# A minibinder against a tick chitin-binding type-2 domain-containing protein

The target was a chitin-binding type-2 domain-containing protein from Ixodidae.

Target sequence: MLLYATLIFVGLLGLEPAQGVGNCPRRWGMYADEANCGKFYNCVDGKSFPFDCPEGLAYNERRGVCDWPDLVERCDAEAYLGFQCPEPTAYELQDFVNPPYAHPRDCAKHFVCVSTYYGKRLPRLLSCDEGTVFNPSTRTCDEPVNVPGCENYYGAQENPFNKGQTLRRQGR

Starting binder sequence: GRLLKEAEAAFDAIMAKYGGSKNPSMQAFLAEAKKLLDKAEKLSEEDQKDYIRVVKRMLRVYQ

The two are predicted to dock like this:
Amino acid sequence: MLLYATLIFVGLLGLEPAQGVGNCPRRWGMYADEANCGKFYNCVDGKSFPFDCPEGLAYNERRGVCDWPDLVERCDAEAYLGFQCPEPTAYELQDFVNPPYAHPRDCAKHFVCVSTYYGKRLPRLLSCDEGTVFNPSTRTCDEPVNVPGCENYYGAQENPFNKGQTLRRQGR
Amino acid sequence: GRLLKEAEAAFDAIMAKYGGSKNPSMQAFLAEAKKLLDKAEKLSEEDQKDYIRVVKRMLRVYQ
Repeated sequence: MLLYATLIFVGLLGLEPAQGVGNCPRRWGMYADEANCGKFYNCVDGKSFPFDCPEGLAYNERRGVCDWPDLVERCDAEAYLGFQCPEPTAYELQDFVNPPYAHPRDCAKHFVCVSTYYGKRLPRLLSCDEGTVFNPSTRTCDEPVNVPGCENYYGAQENPFNKGQTLRRQGR
Repeated sequence: GRLLKEAEAAFDAIMAKYGGSKNPSMQAFLAEAKKLLDKAEKLSEEDQKDYIRVVKRMLRVYQ
């Protein structure tokens, strides 16, 4: 009997379920997520709404912007991005002041490494322009046909040597 | 008032830059900012101040 009365009372008030999640330190404000650098919460009249920064960026609560992870206090850029900047070889330094590195799982993404004042290099995630992929041999964004294993990143393409046939993973 | 019109102008500028984004989180963020501005328009100048402050802070995230 009480359950039915409760349901009728709620129905008469016409209340909608709350859309917010999490806790708000103040009724109004934007706050970093303590567990994930790339997440933040907007607090509107005490209700918390979760949002994400663009991929590879972290919420800088002090500045109120999505920013490079190495600039965000309490964000471990290497852990967040899943990449540790290697020491450049002497050969690489002949051709590059700051060599970029291929992303291990996404053809269109790469890392650049920035130096801190104490000498450690920290990663930043970048994307190639649409239609291109990172070529690890040239260390530049390039046409997919020039990058083995990434030829079909944007979908199947006609192979010039097999005109009129569906492009396959073998060959150029 | 003036503060609301400033927030609306800032929203229009951000919408021009990011309104075509295919990122669902960005679209949800822009939709929330618009909702808060629409709510503020219906309030007195004194009562809308917190909503305007929140919207201006939100729009700064993507500057």

All structures and binding effects described here were computed, not measured.

## Helix 2 and the residues facing target Trp28

The starting design served as the baseline. The first variant changed binder alanine 28 to isoleucine and glutamate 32 to aspartate, both in helix 2. Ala28 had grazed target Phe51, and Glu32 had rested against it. In silico, the variant's affinity declined relative to the baseline. It could not be placed reliably on the target. Both new residues favor helices less than the originals, a possible cost, but their effects were not separated.

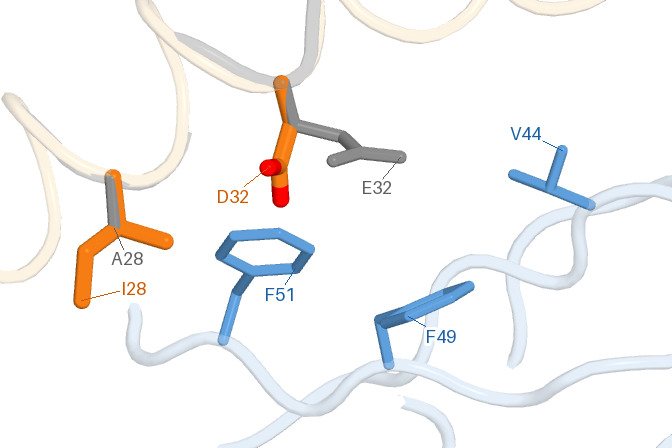
Alanine 28 to isoleucine and glutamate 32 to aspartate, overlaid on the baseline pose, with old side chains gray, new ones orange, and target Val44, Phe49 and Phe51 blue. The close-ups each come from a single predicted structure, whose polar contacts are dashed; a bond that most other predictions lack is treated as absent in the text.

Binder alanine 28 to glycine removed the methyl group that had brushed target Phe51. Relative to the baseline, the edit left the predicted association about the same, and it was not kept. The binding geometry was uncertain, but the methyl group probably contributed little.

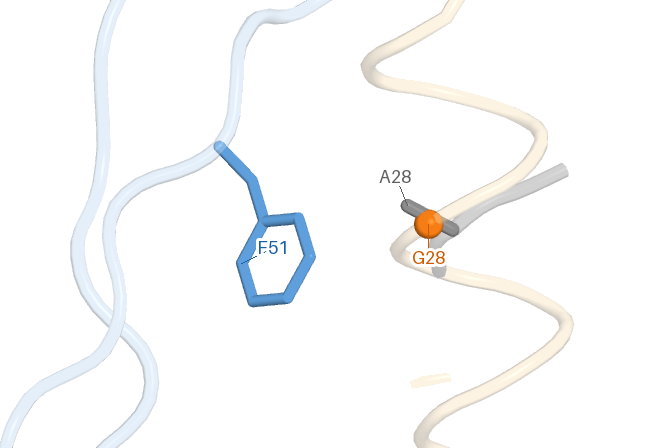
Alanine 28 to glycine, beside target Phe51.

The next variant combined binder phenylalanine 29 to aspartate, in helix 2, with aspartate 50 to glutamate, in helix 3. Phe29 had lain against target Met30, Phe40 and Phe51, and Asp50 against target Trp28. The predicted consequence was weakened binding. No dependable pose emerged. Putting a charge against a nonpolar patch was a plausible cause, although the pairing left this unproven.

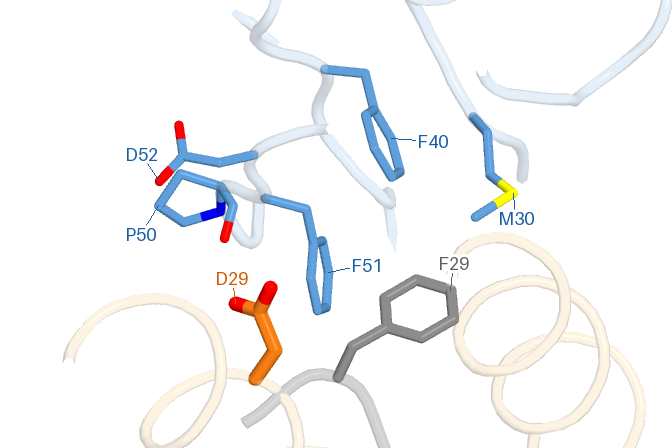
Phenylalanine 29 to aspartate, near target Met30, Phe40 and Phe51.

Binder tyrosine 51 to arginine replaced a helix 3 ring that had leaned on target Trp28. Computed affinity fell below that of the baseline. The new contacts could not be established, but a flexible, charged chain may have covered the tryptophan less well than an aromatic ring.

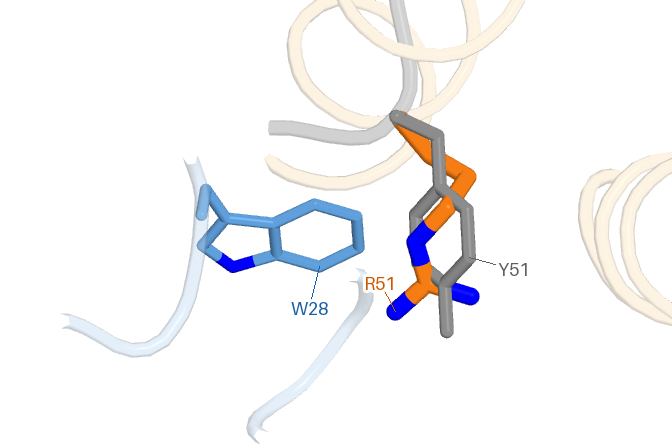
Tyrosine 51 to arginine, beside target Trp28.

In helix 2, binder serine 25 to lysine came with alanine 28 to leucine. Ser25 had hydrogen-bonded to the backbone of target Asp52, while Ala28 had skimmed target Phe51. Relative to the baseline, the pair weakened the modelled association. The variant had no well-defined placement. Either losing the small hydroxyl side chain or adding bulk could have been responsible.

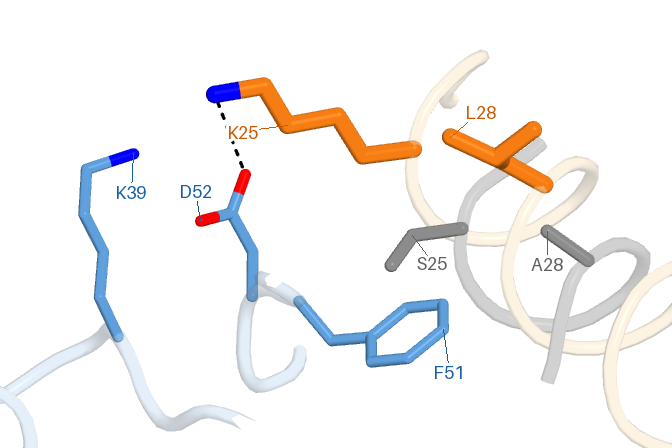
Serine 25 to lysine and alanine 28 to leucine, with target Lys39, Phe51 and Asp52.

In helix 3, binder valine 54 to arginine was paired with arginine 60 to lysine. Val54 had sat against target Trp28, and Arg60 had only just reached target Gly64 and Val65. The expected consequence was weaker binding. No trustworthy pose was found. Replacing a compact nonpolar group with a long, charged one seemed the more disruptive edit, though neither was tested alone.

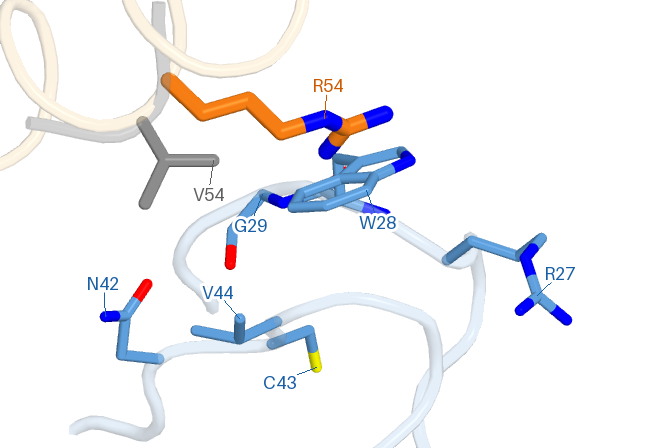
Valine 54 to arginine, overlaid on the baseline pose near target Trp28, Gly29, Asn42 and Val44.

## The end of helix 3 and the patch around target Phe40

Binder arginine 60 to glutamine removed the charge from a side chain in glancing contact with target Gly64 and Val65. In silico, affinity was on par with the baseline, which stayed unchanged. Gln60 touched the same residues just as lightly, and binder Ser25 gained a hydrogen bond to target Asp52. The charge at this peripheral position appeared dispensable.

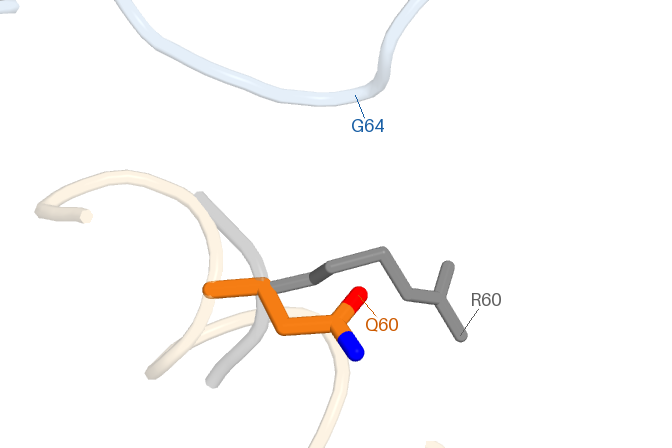
Arginine 60 to glutamine, beside target Gly64.

Binder phenylalanine 29 to isoleucine put a branched aliphatic group where the ring had met target Met30, Phe40 and Phe51. Relative to the baseline, this weakened the predicted association. The pose was unresolved. Since isoleucine is also hydrophobic, the ring's reach or flat shape probably mattered.

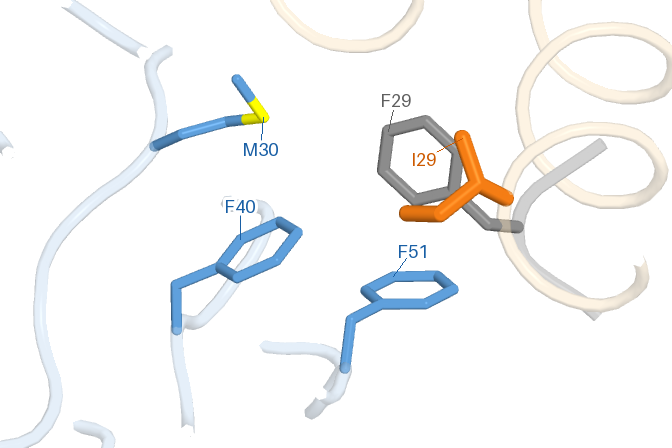
Phenylalanine 29 to isoleucine, with target Met30, Phe40 and Phe51.

Binder valine 61 to proline altered the end of helix 3. Val61 had nestled against target Met30 and Phe40, and its backbone had hydrogen-bonded to that of target Cys66. The computed consequence was weakened binding. No reliable arrangement was obtained. Proline lacks an amide hydrogen and restricts the backbone, so it may have distorted this turn.

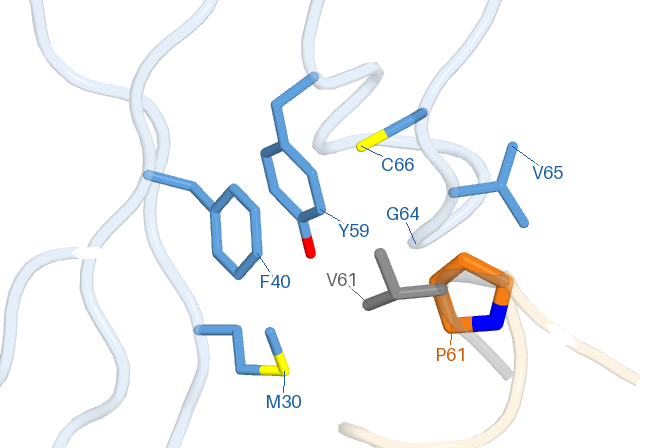
Valine 61 to proline, overlaid on the baseline pose near target Met30, Phe40 and Cys66.

Binder phenylalanine 29 to threonine exchanged the ring facing target Met30, Phe40 and Phe51 for a small polar side chain. Modelled affinity declined relative to the baseline. The contacts were uncertain, but threonine presumably left much of that nonpolar surface uncovered.

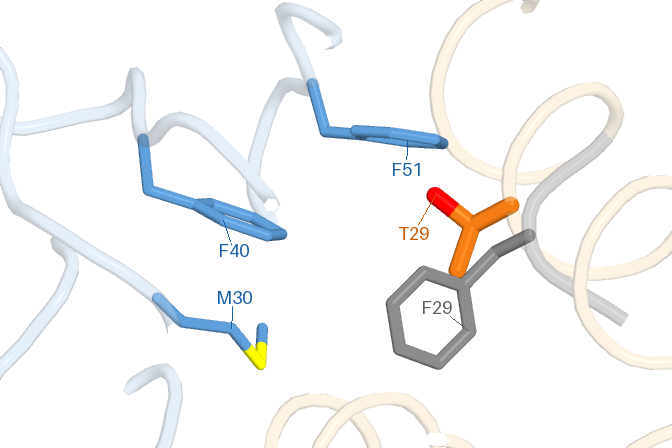
Phenylalanine 29 to threonine, with target Met30, Phe40 and Phe51.

Binder valine 61 to glycine deleted the side chain that had touched target Met30 and Phe40, next to the backbone bond with target Cys66. Compared with the baseline, the edit was predicted to weaken the association. The binder could not be positioned with confidence. Lost packing and a looser helix end were both plausible reasons.

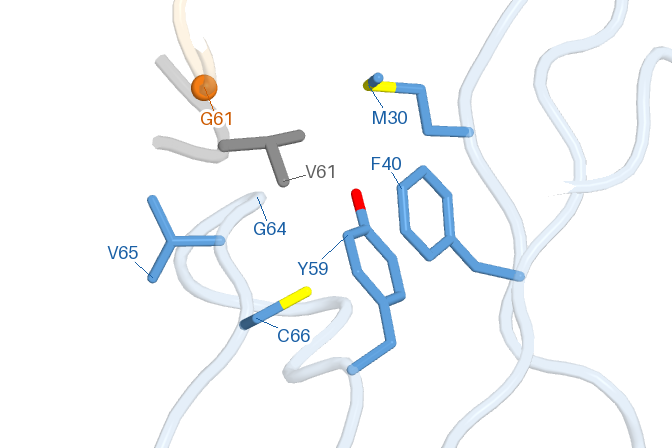
Valine 61 to glycine, near target Met30, Phe40 and Cys66.

Binder valine 61 to histidine brought a polar ring to the same site, where valine had engaged target Met30, Phe40 and Cys66. The predicted consequence was greatly strengthened binding, and this variant became the baseline. The binder shifted on the target, and His61 lay against target Val65 without valine's backbone bond. Binder Ser25 moved its hydrogen bond from the backbone of target Asp52 to that of Pro50, which it also packed against, and binder Met26 reached target Phe51. Binder Phe29 left target Phe40, and binder Glu32 left target Phe51. The gain may have come from this overall repositioning more than from histidine's own contacts.

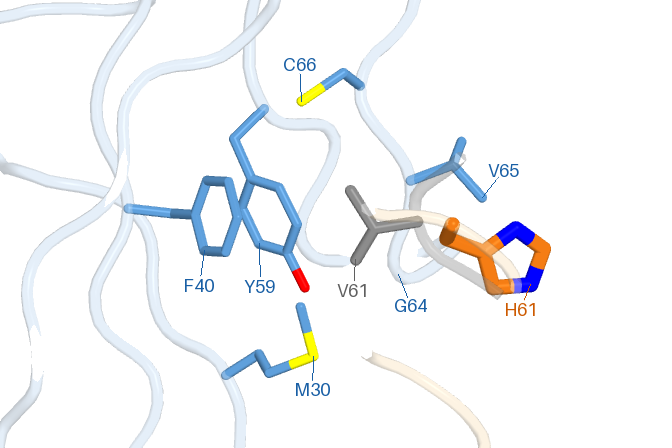
Valine 61 to histidine, with target Met30, Phe40, Val65 and Cys66.

## The target strands around Met30 and Asn42

On the His61 baseline, binder aspartate 50 to glutamate was combined with arginine 57 to methionine, both in helix 3. Asp50 had contacted target Trp28, and Arg57 target Met30 and Gly64. In silico, affinity improved over the baseline, and both edits were carried forward. Glu50 stayed on target Trp28, Met57 rested on target Met30, and binder Val54 gained contact with target Val44. An uncharged methionine may have suited its nonpolar neighbor, and glutamate favors helices more than aspartate does, but neither edit could be credited alone.

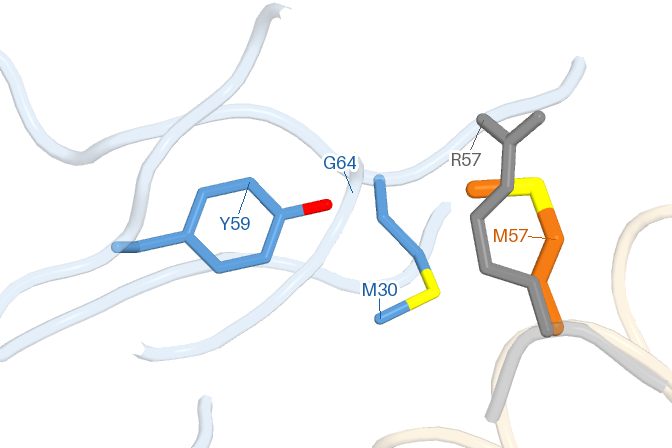
Arginine 57 to methionine, with target Met30, Tyr59 and Gly64.

Binder phenylalanine 29 to tyrosine added a hydroxyl to a ring that by now sat among target Asn42, Val44, Phe49 and Phe51. Relative to the baseline, the edit sharply weakened the predicted association. No convincing pose remained. The largely nonpolar site probably had neither room nor a suitable partner for the hydroxyl.

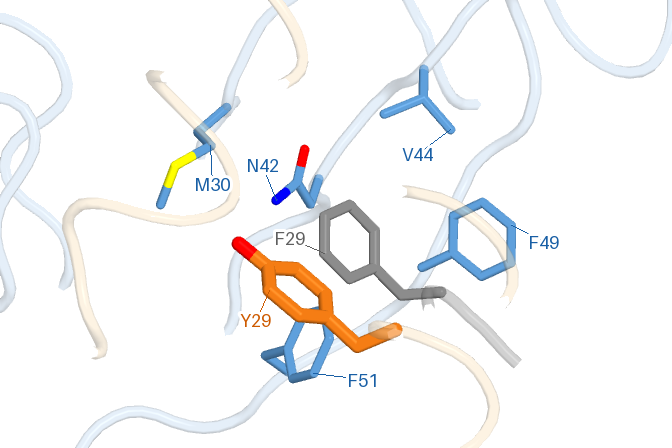
Phenylalanine 29 to tyrosine, overlaid on the baseline pose among target Asn42, Val44, Phe49 and Phe51.

Binder phenylalanine 29 to tryptophan came with glutamine 63 to leucine, in the terminal loop. Phe29 had occupied that same site, while Gln63 had grazed target Pro54. The modelled consequence was much weaker binding. Trp29 retained target Asn42, Phe49 and Phe51, but both it and binder Val54 lost target Val44. Leu63 made no lasting contact. A poor fit of the larger ring would agree with the other edits at position 29, although the leucine could have contributed.

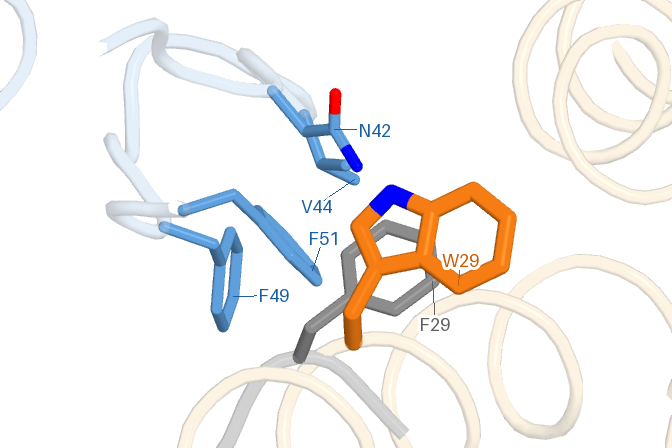
Phenylalanine 29 to tryptophan, among target Asn42, Val44, Phe49 and Phe51.

Binder methionine 58 to glutamine placed an amide in helix 3 where methionine had touched target Met30, Phe40, Asn42 and Phe51. Computed affinity was comparable to the baseline, and methionine was retained. Gln58 hydrogen-bonded to target Asn42 and still met Phe51. Binder Val54 gained contact with target Gly29 and a backbone hydrogen bond to target Asn42, and binder His61 reached target Phe40. However, binder Glu32, Leu36 and Val54 all lost target Val44. The new interactions apparently offset the lost packing.

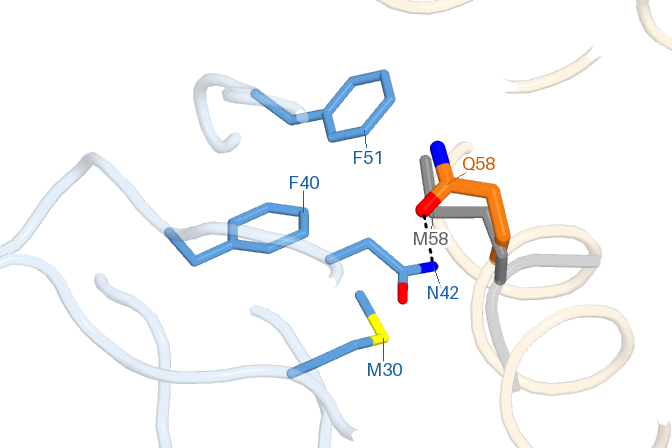
Methionine 58 to glutamine, with target Met30, Phe40, Asn42 and Phe51.

## The site beside target Val65

Binder histidine 61 to threonine replaced the ring lying against target Gly64 and Val65 with a small, branched side chain. Relative to the baseline, the edit did not appreciably alter the predicted association, and it was not adopted. Thr61 contacted target Met30, Phe40, Tyr59 and Val65 and hydrogen-bonded to the backbone of target Gly64. Binder Val54 lost target Val44, and binder Tyr62 lost target Phe40, which may have cancelled the local gains.

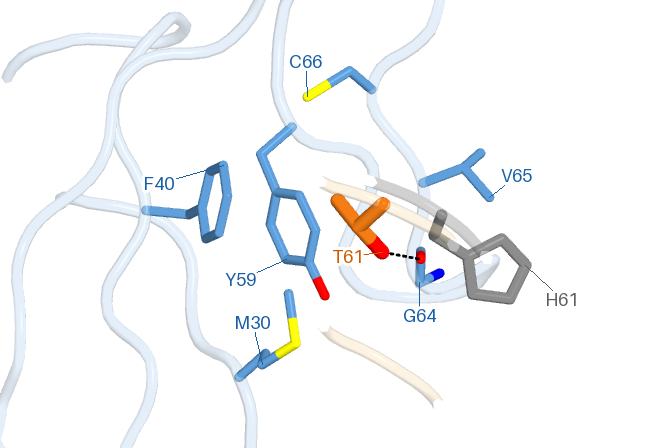
Histidine 61 to threonine, with target Met30, Phe40, Tyr59, Gly64 and Val65.

Binder histidine 61 to valine restored the starting residue in place of the ring on target Gly64 and Val65. The predicted consequence was strengthened binding, and the edit was kept. Val61 fitted against target Met30, Phe40, Tyr59 and Val65 and recovered the backbone bond with target Cys66. Binder Tyr62 gained contact with target Pro54 and a hydrogen bond to the backbone of target Asp52, while binder Val54 reached target Gly29. Binder Ser25 and Tyr62 both lost target Phe51. Valine resembles threonine in shape but lacks the hydroxyl, which probably suited this nonpolar site. Histidine had been favored earlier, so the preference seemed to depend on the pose and on the residues at binder positions 50 and 57.

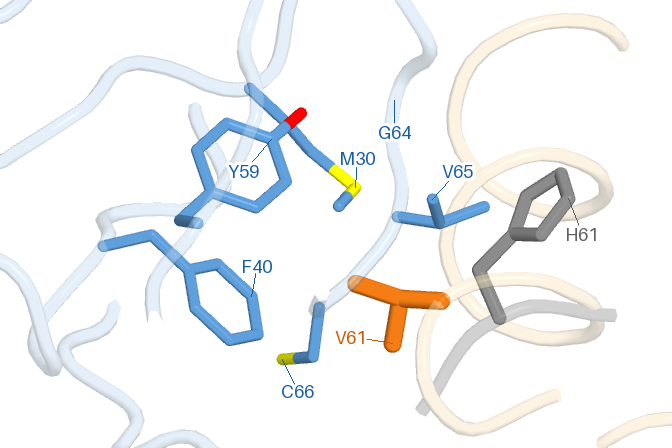
Histidine 61 to valine, with target Met30, Phe40, Tyr59, Val65 and Cys66.

## The whole interface

This last variant was the best overall, with a confidently modelled interface and far stronger predicted binding than the start. Because position 61 had returned to valine, its only net edits were aspartate 50 to glutamate and arginine 57 to methionine.

Final binder sequence: GRLLKEAEAAFDAIMAKYGGSKNPSMQAFLAEAKKLLDKAEKLSEEDQKEYIRVVKMMLRVYQ

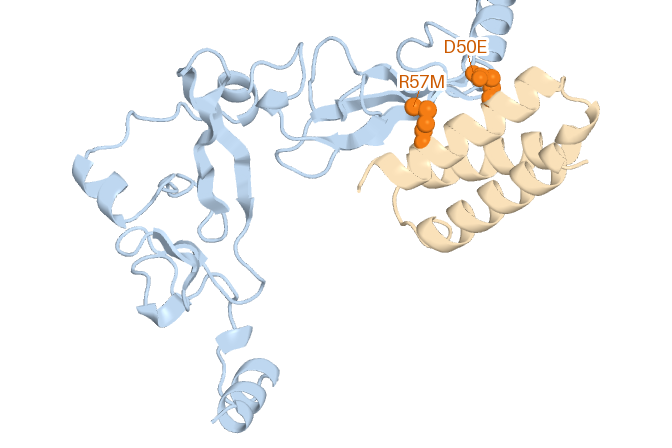
The final complex, with the target pale blue, the binder pale orange, and the changed binder side chains, Glu50 and Met57, as orange spheres.

The predictions favored a largely nonpolar face built from helices 2 and 3. The clearest preference was for phenylalanine at binder position 29, against target Asn42, Val44, Phe49 and Phe51. Binder Met57, Met58 and Val61 covered target Met30, although glutamine was tolerated at 58. Valine was preferred at 61 once Glu50 and Met57, supported only as a pair, were present. Around target Trp28, the favored design had Glu50, aromatic Tyr51 and compact Val54.

Polar contacts complemented this core. Binder Ser25 and Tyr62 hydrogen-bonded to the target backbone, and binder Glu32 and Asp47 formed salt bridges with target Lys47 and Arg27, respectively. Glycine at binder position 28 and glutamine at 60 made little difference.

The predictions argued against smaller or more polar residues at binder position 29, arginine at 51, and proline or glycine at 61. On the weaker evidence of paired edits, they also discouraged tryptophan at 29, arginine at 54, lysine at 25, aspartate at 32 and bulky side chains at 28.